A nanobody against an ANTAR domain-containing protein from Rhodococcus

This site posed a problem of mixed chemistry. Its helices and adjoining loops set greasy side chains beside hydroxyls, a histidine and charges of both signs, so a binder had to cover the nonpolar patches without stranding the polar groups between them. The target was an ANTAR domain-containing protein from Rhodococcus sp. NBC_00297, and the binder was a 120-residue nanobody.

Target sequence: MSQHQPADSPDDTKQAARLRSALDHRRIEAMAVGIVMVIDDVGILEATARIAADAQRQGMDIHALAATICHTRIYP

Starting nanobody: QVQLQESGGGLVQAGGSLRLSCAASGSIISSSAMGWYRQAPGKQRELVAHSTTGGSTYYADSVKGRFTISRDNAKNTVYLQMNSLKPEDTAVYYCNANQFLRRSNFEFYWGQGTQVTVSS

Computed backbone of the complex, before any changes:
Amino acid sequence: MSQHQPADSPDDTKQAARLRSALDHRRIEAMAVGIVMVIDDVGILEATARIAADAQRQGMDIHALAATICHTRIYP
Amino acid sequence: QVQLQESGGGLVQAGGSLRLSCAASGSIISSSAMGWYRQAPGKQRELVAHSTTGGSTYYADSVKGRFTISRDNAKNTVYLQMNSLKPEDTAVYYCNANQFLRRSNFEFYWGQGTQVTVSS
């Protein structure tokens, strides 16, 4: 029982929020890939490539497209 | 034939409010998921708010609690109510309709954009 974590500081709280945001972005992007894999009946590499290409074509941040896909497909 | 026209942008002080409108030609609103996206200089368009035809809404974390998307199908119009505006909300705001196509082919229709500038 030798380790002791200091109490949360404002800087630690900001770092935790940044990490949580990055993980949420990863989850949404992975979910969008899974949706495309199922809808298009393609593997993970092709689904990822289609999302990236479409985001570039539309001038969208890739996370913006992923969130749009997830929201549109999960909640019709 | 599908056209989207945004309005309601402008210059506003931090803490202020604006309401954006997006008028659509044709019957696109009732059959499309509708969204608001924004683009700051040197960045790509990011999602701000999204509404499905079934009434589900989604907001980016940066705007939750401050922005509200709504639809008026009778007027073929989508709104974005923006409250407690911050300088970091400064961007061109685009209205978007996306339609379900078979497979993952989305048909995206974009408006021309309306500038929102929030001064400190």
């Amino acid at each position: 029982m030798s380790q002791h974590q200091p109490a949360d500081s404002p800087d630690d709280t900001k770092q935790a929020a940044r990490l949580r945001s990055a993980l949420d972005h990863r989850r949404i992007e992975a979910m969008a890939v899974g949706i495309v894999m199922v809808i298009d009946d393609v593997g993970i590499l092709e689904a990822t490539a289609r999302i990236a290409a479409d985001a570039q074509r539309q001038g969208m941040d890739i996370h913006a497209l992923a969130a749009t896909i997830c929201h549109t497909r999960i909640y019709p | 034939q599908v056209q989207l026209q945004e309005s309601g942008g402008g210059l506003v002080q931090a803490g202020g409010s604006l309401r954006l409108s997006c008028a659509a030609s044709g019957s696109i609103i009732s059959s499309s998921a509708m969204g608001w996206y924004r683009q700051a200089p040197g960045k790509q368009r990011e999602l701000v708010a999204h509404s499905t035809t079934g009434g589900s809404t989604y907001y980016a974390d940066s705007v939750k609690g401050r922005f509200t998307i709504s639809r008026d199908n009778a007027k073929n119009t989508v709104y974005l109510q923006m409250n407690s505006l911050k300088p970091e909300d400064t961007a061109v705001y685009y209205c978007n309709a996306n339609q379900f196509l078979r497979r993952s082919n989305f048909e995206f229709y974009w408006g021309q954009g309306t500038q929102v500038t929030v001064s400190s």

All structures and outcomes here were computed, with predicted complexes judged at their interface, and none was measured. Numbering runs sequentially along each chain and follows no antibody scheme. Each round altered the reference, meaning the best design up to that point, and was compared with it. Changes always refer to nanobody residues.

Round 1 made T57I in CDR2, where the threonine only grazed target H71. Edited this way, the nanobody was predicted to bind about as strongly, and the reference stayed. Isoleucine grazed H71 too, suggesting that the lost hydroxyl had contributed little.

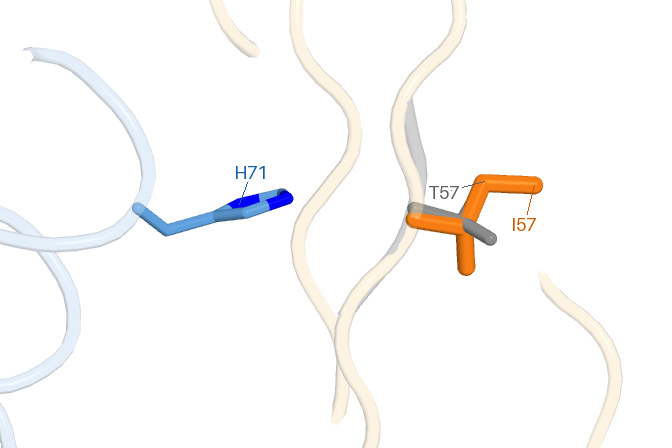
T57I beside target H71, with the old side chain gray, the new one orange and target residues blue. Here and below, any dashes link polar atoms that lie close in one sampled model; the description keeps to bonds found in a majority of the models.

Round 2 made G54P at a CDR2 glycine in faint contact with target P76. With proline introduced, the modelled complex was far weaker, and the change was dropped. No reliable binding mode emerged. Glycine allows backbone angles that proline forbids, so the turn may have been distorted.

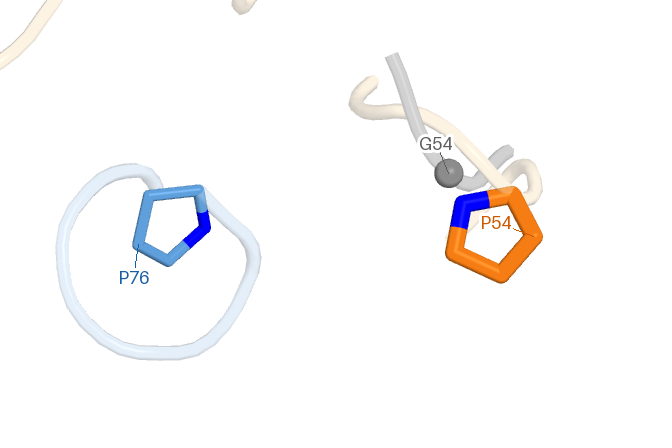
G54P near target P76.

Round 3 made F108Y in CDR3, where the ring rested against target Q58, M60 and L65. The substitution reduced predicted affinity and was not kept. Tyrosine still met Q58 and hydrogen-bonded to target D54, but left M60 and L65. The new polar bond apparently did not repay the lost hydrophobic contact.

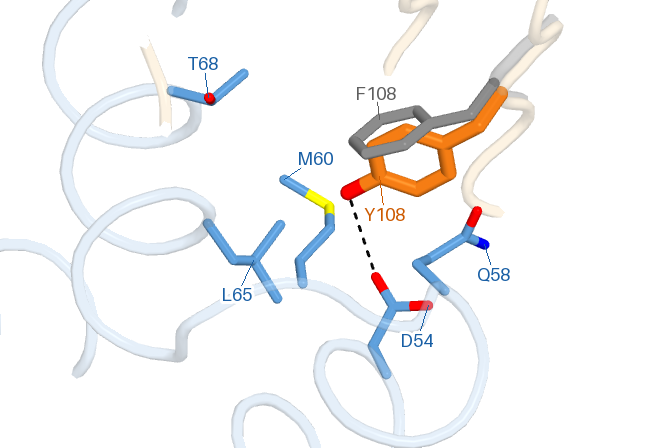
F108Y with target D54, Q58, M60 and L65.

Round 4 made F108P, replacing the same ring over target Q58, M60 and L65. By the model's reckoning, this variant was a far weaker binder than the reference. It could not be placed with confidence. Proline lacks the ring's reach and constrains the backbone, and either could have mattered.

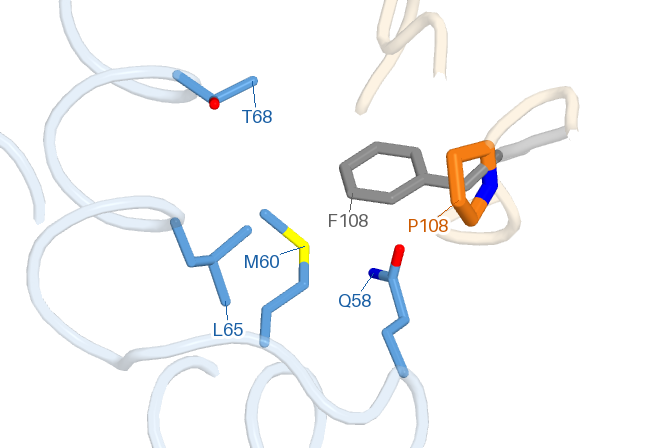
F108P with target Q58, M60, L65 and T68.

Round 5 combined H50Y + T57N + F108S. In CDR2, H50 lay against target T68 and H71 and hydrogen-bonded to the latter, while T57 brushed H71; F108 covered target Q58, M60 and L65. So edited, the nanobody was expected to bind far less strongly, and the set was discarded. Its position on the target was uncertain. Losing the F108 ring was a plausible cause, but the three effects could not be separated.

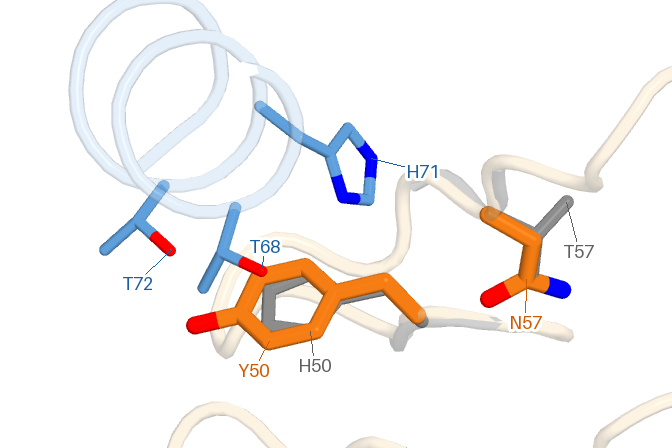
H50Y + T57N laid onto the earlier pose, with target T68, H71 and T72.

Round 6 made S104G in CDR3. The serine touched target V36 and hydrogen-bonded to target D40 through both side chain and backbone. With glycine in place, the computed complex was about as tight, so the reference stood. The backbone bond to D40 survived, and nanobody F100 gained contact with target I39. Either the serine side chain added little or the new contact offset its loss.

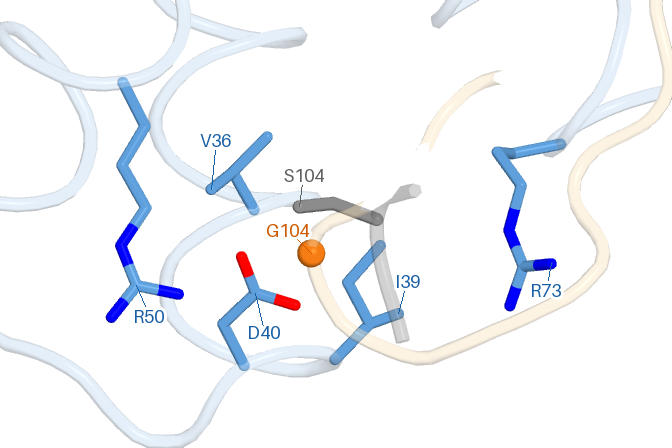
S104G with target V36, I39, D40 and R73.

Round 7 made F100Y at a CDR3 ring lying against target T72 and R73. The substitution sharply reduced predicted affinity and was dropped. There was no dependable structure to inspect, though the added hydroxyl may have found neither room nor a partner.

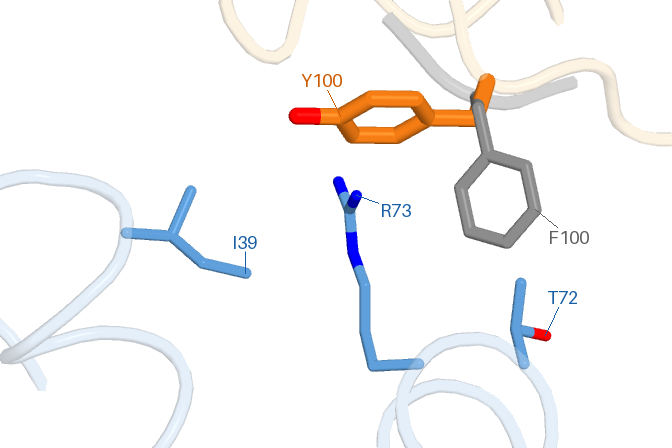
F100Y laid onto the earlier pose, with target I39, T72 and R73.

Round 8 combined H50Q + S104K + F106Y. H50 had engaged target T68 and H71, S104 had met V36 and D40, and F106 in CDR3 had leaned on I69 and T72. The model rated this variant far below the reference and found no convincing placement for it. With all those contacts altered at once, no single change could be blamed.

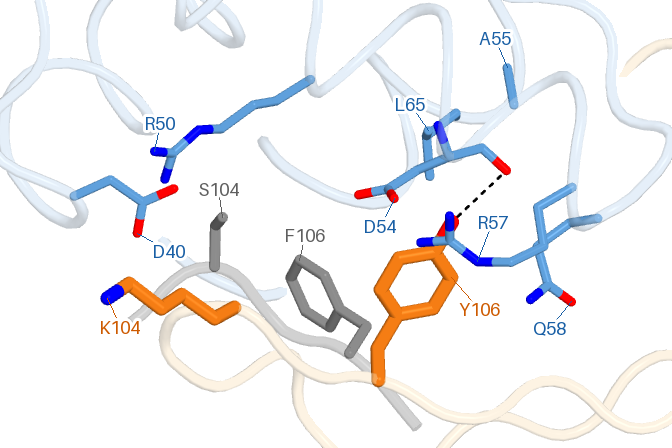
F106Y + S104K with target D40, R50, D54, Q58 and L65.

Round 9 made F106G alone, removing the ring from target I69 and T72. This nanobody was predicted to bind far less strongly and was set aside. Its binding mode was unresolved. Glycine probably both uncovered a hydrophobic patch and loosened the loop.

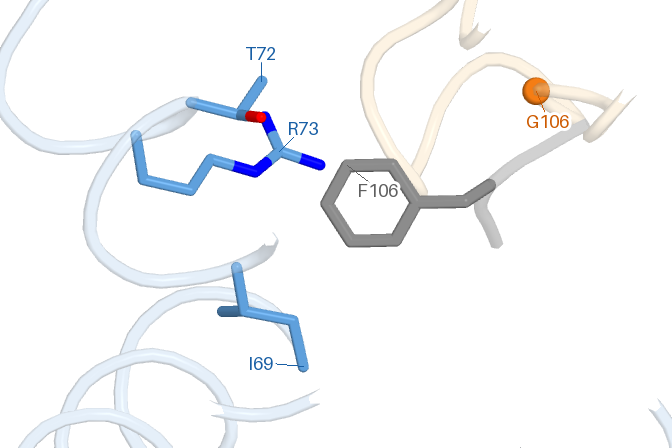
F106G laid onto the earlier pose, with target I69, T72 and R73.

Round 10 made N98Q in CDR3, where asparagine only just reached target T68 and T72. With glutamine introduced, the modelled complex was tighter, and it became the reference. Glutamine made the same faint contacts, so these did not explain the gain. Its extra methylene may have brought the amide into a better position near the threonines.

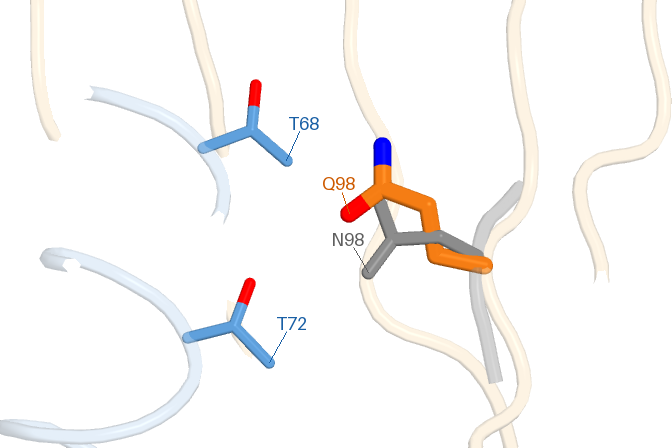
N98Q with target T68 and T72.

Round 11 combined A33V + S56L + R103E. A33 in CDR1 skimmed target T72, S56 in CDR2 hydrogen-bonded to target H71, and R103 in CDR3 made a backbone hydrogen bond to target R73. The substitutions greatly reduced predicted affinity and were not kept. No trustworthy complex resulted. Glutamate near target D40 could have been repelled, and leucine could not supply the serine's hydrogen bond, but neither effect was isolated.

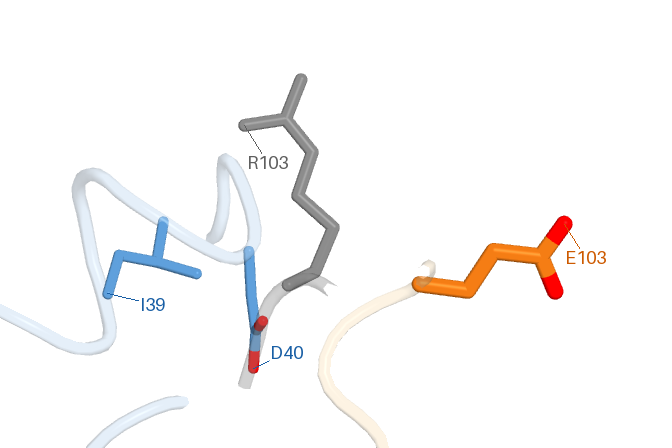
R103E laid onto the earlier pose, with target I39 and D40.

Round 12 made T53S at a CDR2 position without lasting target contact. By the model's reckoning, the variant bound about as well as the reference, which was retained. Serine also stayed clear of the target, although nanobody T52 gained a hydrogen bond to the backbone of target P76. The lost methyl seemed to matter little.

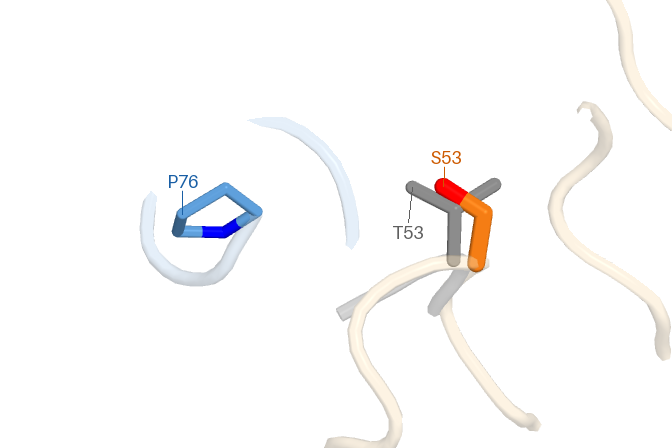
T53S near target P76.

Round 13 made F100T, replacing the ring against target T72 and R73. With this change, the nanobody was predicted to bind more strongly, and it became the reference. Threonine only grazed R73, while nanobody S104 gained a backbone hydrogen bond to that residue. A compact side chain may have let CDR3 settle better, which would also fit the poor result with tyrosine.

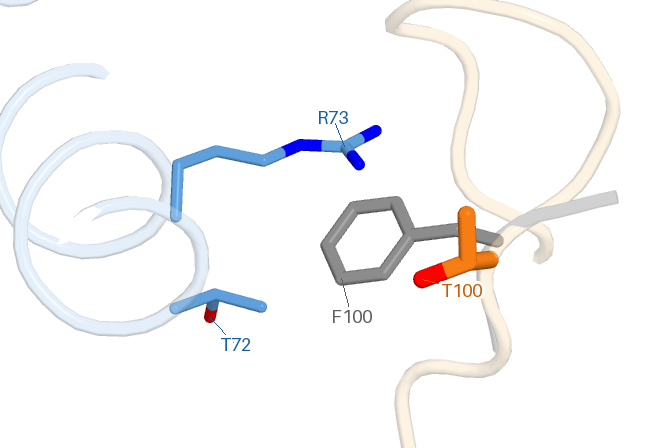
F100T with target T72 and R73.

Round 14 made Y58R in CDR2, where tyrosine lay across target A67 and H71. When arginine was introduced, the computed complex was far weaker, and the change was dropped. The model offered no firm placement. A flexible, charged side chain probably suited this alanine and histidine surface less well than an uncharged one.

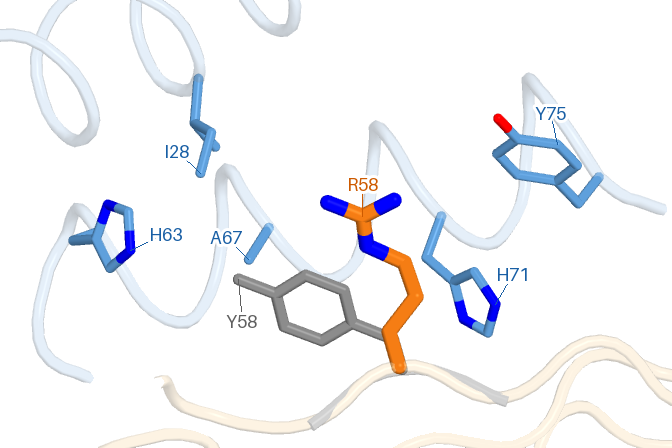
Y58R laid onto the earlier pose, with target H63, A67, H71 and Y75.

Round 15 made F108M, at a ring that now contacted target Q58 and L65. The substitution cut predicted affinity severely and was discarded. Again the binding mode was uncertain. Since methionine is also hydrophobic, the result suggested, alongside tyrosine and proline, that this spot favored a flat, rigid, wholly nonpolar ring.

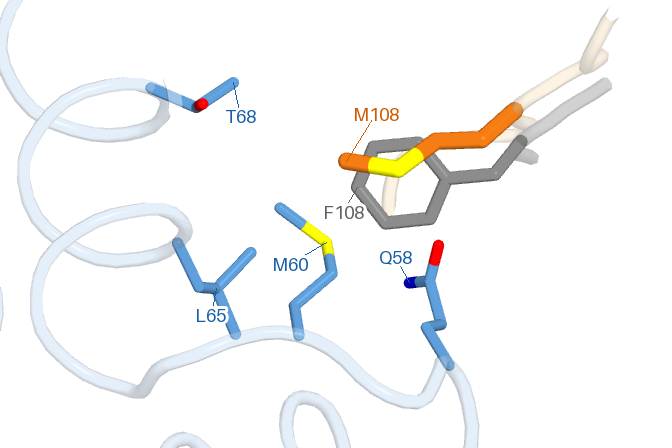
F108M with target Q58, M60, L65 and T68.

Round 16 made T100L, where threonine lightly touched target R73. The model ranked this variant a far weaker binder than the reference. Leucine pressed more fully against R73, but in CDR2, T52 lost its contact with target H71 and S56 lost its hydrogen bond to it. Nanobody D61 also moved away from the like-charged target D24, with no net benefit. The added bulk may have shifted the whole nanobody, though size alone was an incomplete explanation, since phenylalanine had been accommodated earlier.

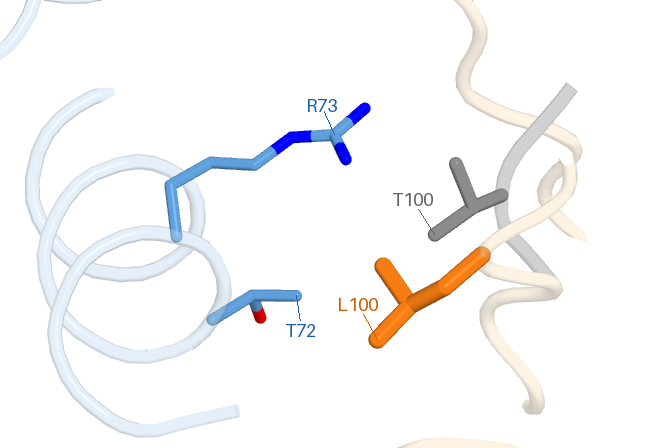
T100L with target T72 and R73.

Round 17 combined H50T + T57M + Y58L. H50 had rested on and hydrogen-bonded to target H71, T57 had brushed it, and Y58 had covered A67 and H71. Edited this way, the nanobody was expected to bind less strongly, and the reference stayed. T50 kept a hydrogen bond to H71 but lost the close packing, M57 grazed H71, and L58 touched H71 without reaching A67. Nanobody S56 gained contact with H71, while framework L47 left A67. Thinner cover around H71 and A67 may have been the cost, but no change was tested alone.

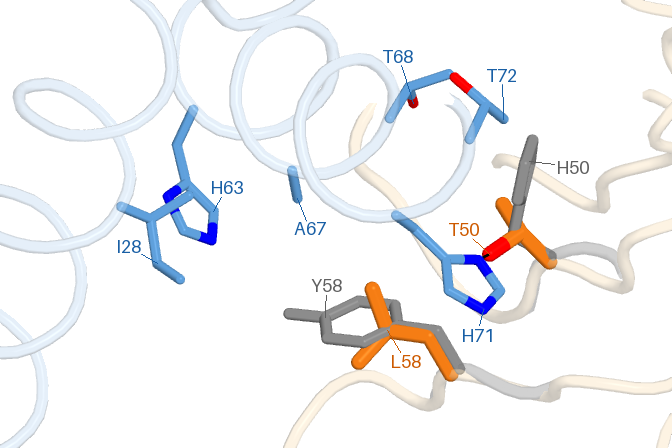
Y58L + H50T with target A67, T68, H71 and T72.

Round 18 combined S51L + R103E + S104A. S51 in CDR2 skimmed target H71. R103 lay against target D40 and hydrogen-bonded to the backbone of I39 and D40, S104 touched I39 and bonded to D40, and both made backbone bonds to R73. With these introduced, the modelled complex was far weaker, and they were dropped. No credible pose was found. Glycine had been tolerated at 104 and R103E had now appeared in two poor variants, making charge repulsion from D40 a reasonable but unproven cause.

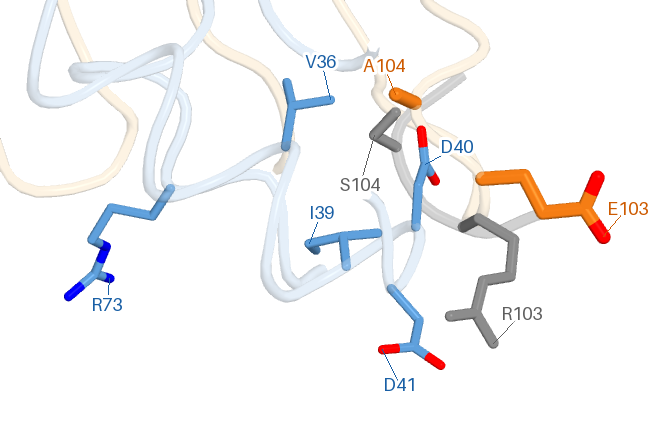
S104A + R103E with target V36, I39, D40, D41 and R73.

Round 19 combined T57I + Y58L + L101V. T57 grazed target H71, Y58 covered A67 and H71, and L101 in CDR3 had no persistent target contact. The substitutions enhanced predicted affinity, and the variant became the reference. I57 still grazed H71, L58 rested against it, and V101 stayed clear. Nanobody S56 gained contact with H71 and Q98 gained a hydrogen bond to target T72, while L47 left A67. A small resettling of the loops could explain the gain, but no change earned it individually: T57I had been neutral alone, and Y58L had also belonged to the weaker variant of round 17.

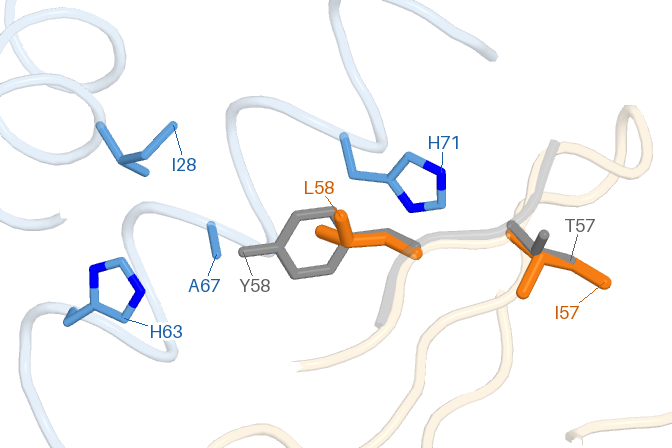
Y58L + T57I with target I28, H63, A67 and H71.

That variant, carrying T57I + Y58L + N98Q + F100T + L101V, was the best overall. It was predicted to bind far better than the starting nanobody, with a confidently modelled interface.

Final nanobody: QVQLQESGGGLVQAGGSLRLSCAASGSIISSSAMGWYRQAPGKQRELVAHSTTGGSILYADSVKGRFTISRDNAKNTVYLQMNSLKPEDTAVYYCNAQQTVRRSNFEFYWGQGTQVTVSS

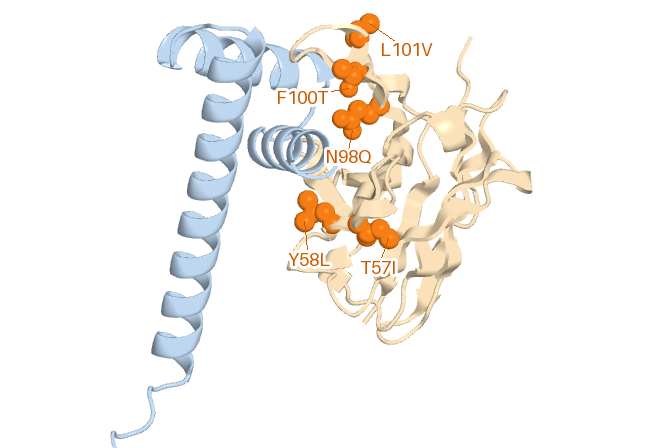
The whole final complex, with the target pale blue, the nanobody pale orange and side chains that differ from the start as orange spheres.

For this target, the predictions favored two phenylalanines in CDR3: F108 against target Q58, M60, L65 and T68, and F106 against I69, T72 and R73. Between the loops and the target's threonines, they favored glutamine at nanobody position 98, within hydrogen-bonding reach of T72, and they preferred a compact threonine at 100. R103 supplied a positive charge that formed a salt bridge with target D40, while the backbone at 104 appeared to matter more than its side chain.

Around target H71 and Y75, the favored arrangement kept H50, T52 and S56 for hydrogen bonds and close contact, with an uncharged leucine or tyrosine at 58. Positions 53 and 57 accepted modest changes. Framework Y37, Q44, R45, L47 and W110 covered the target from Q58 to T68, although they were never varied.

The predictions argued against replacing the ring at 108, glycine at 106, tyrosine or leucine at 100, arginine at 58 and proline at 54. On weaker evidence, drawn only from combined changes, they also disfavored an acid at 103 and the loss of H50.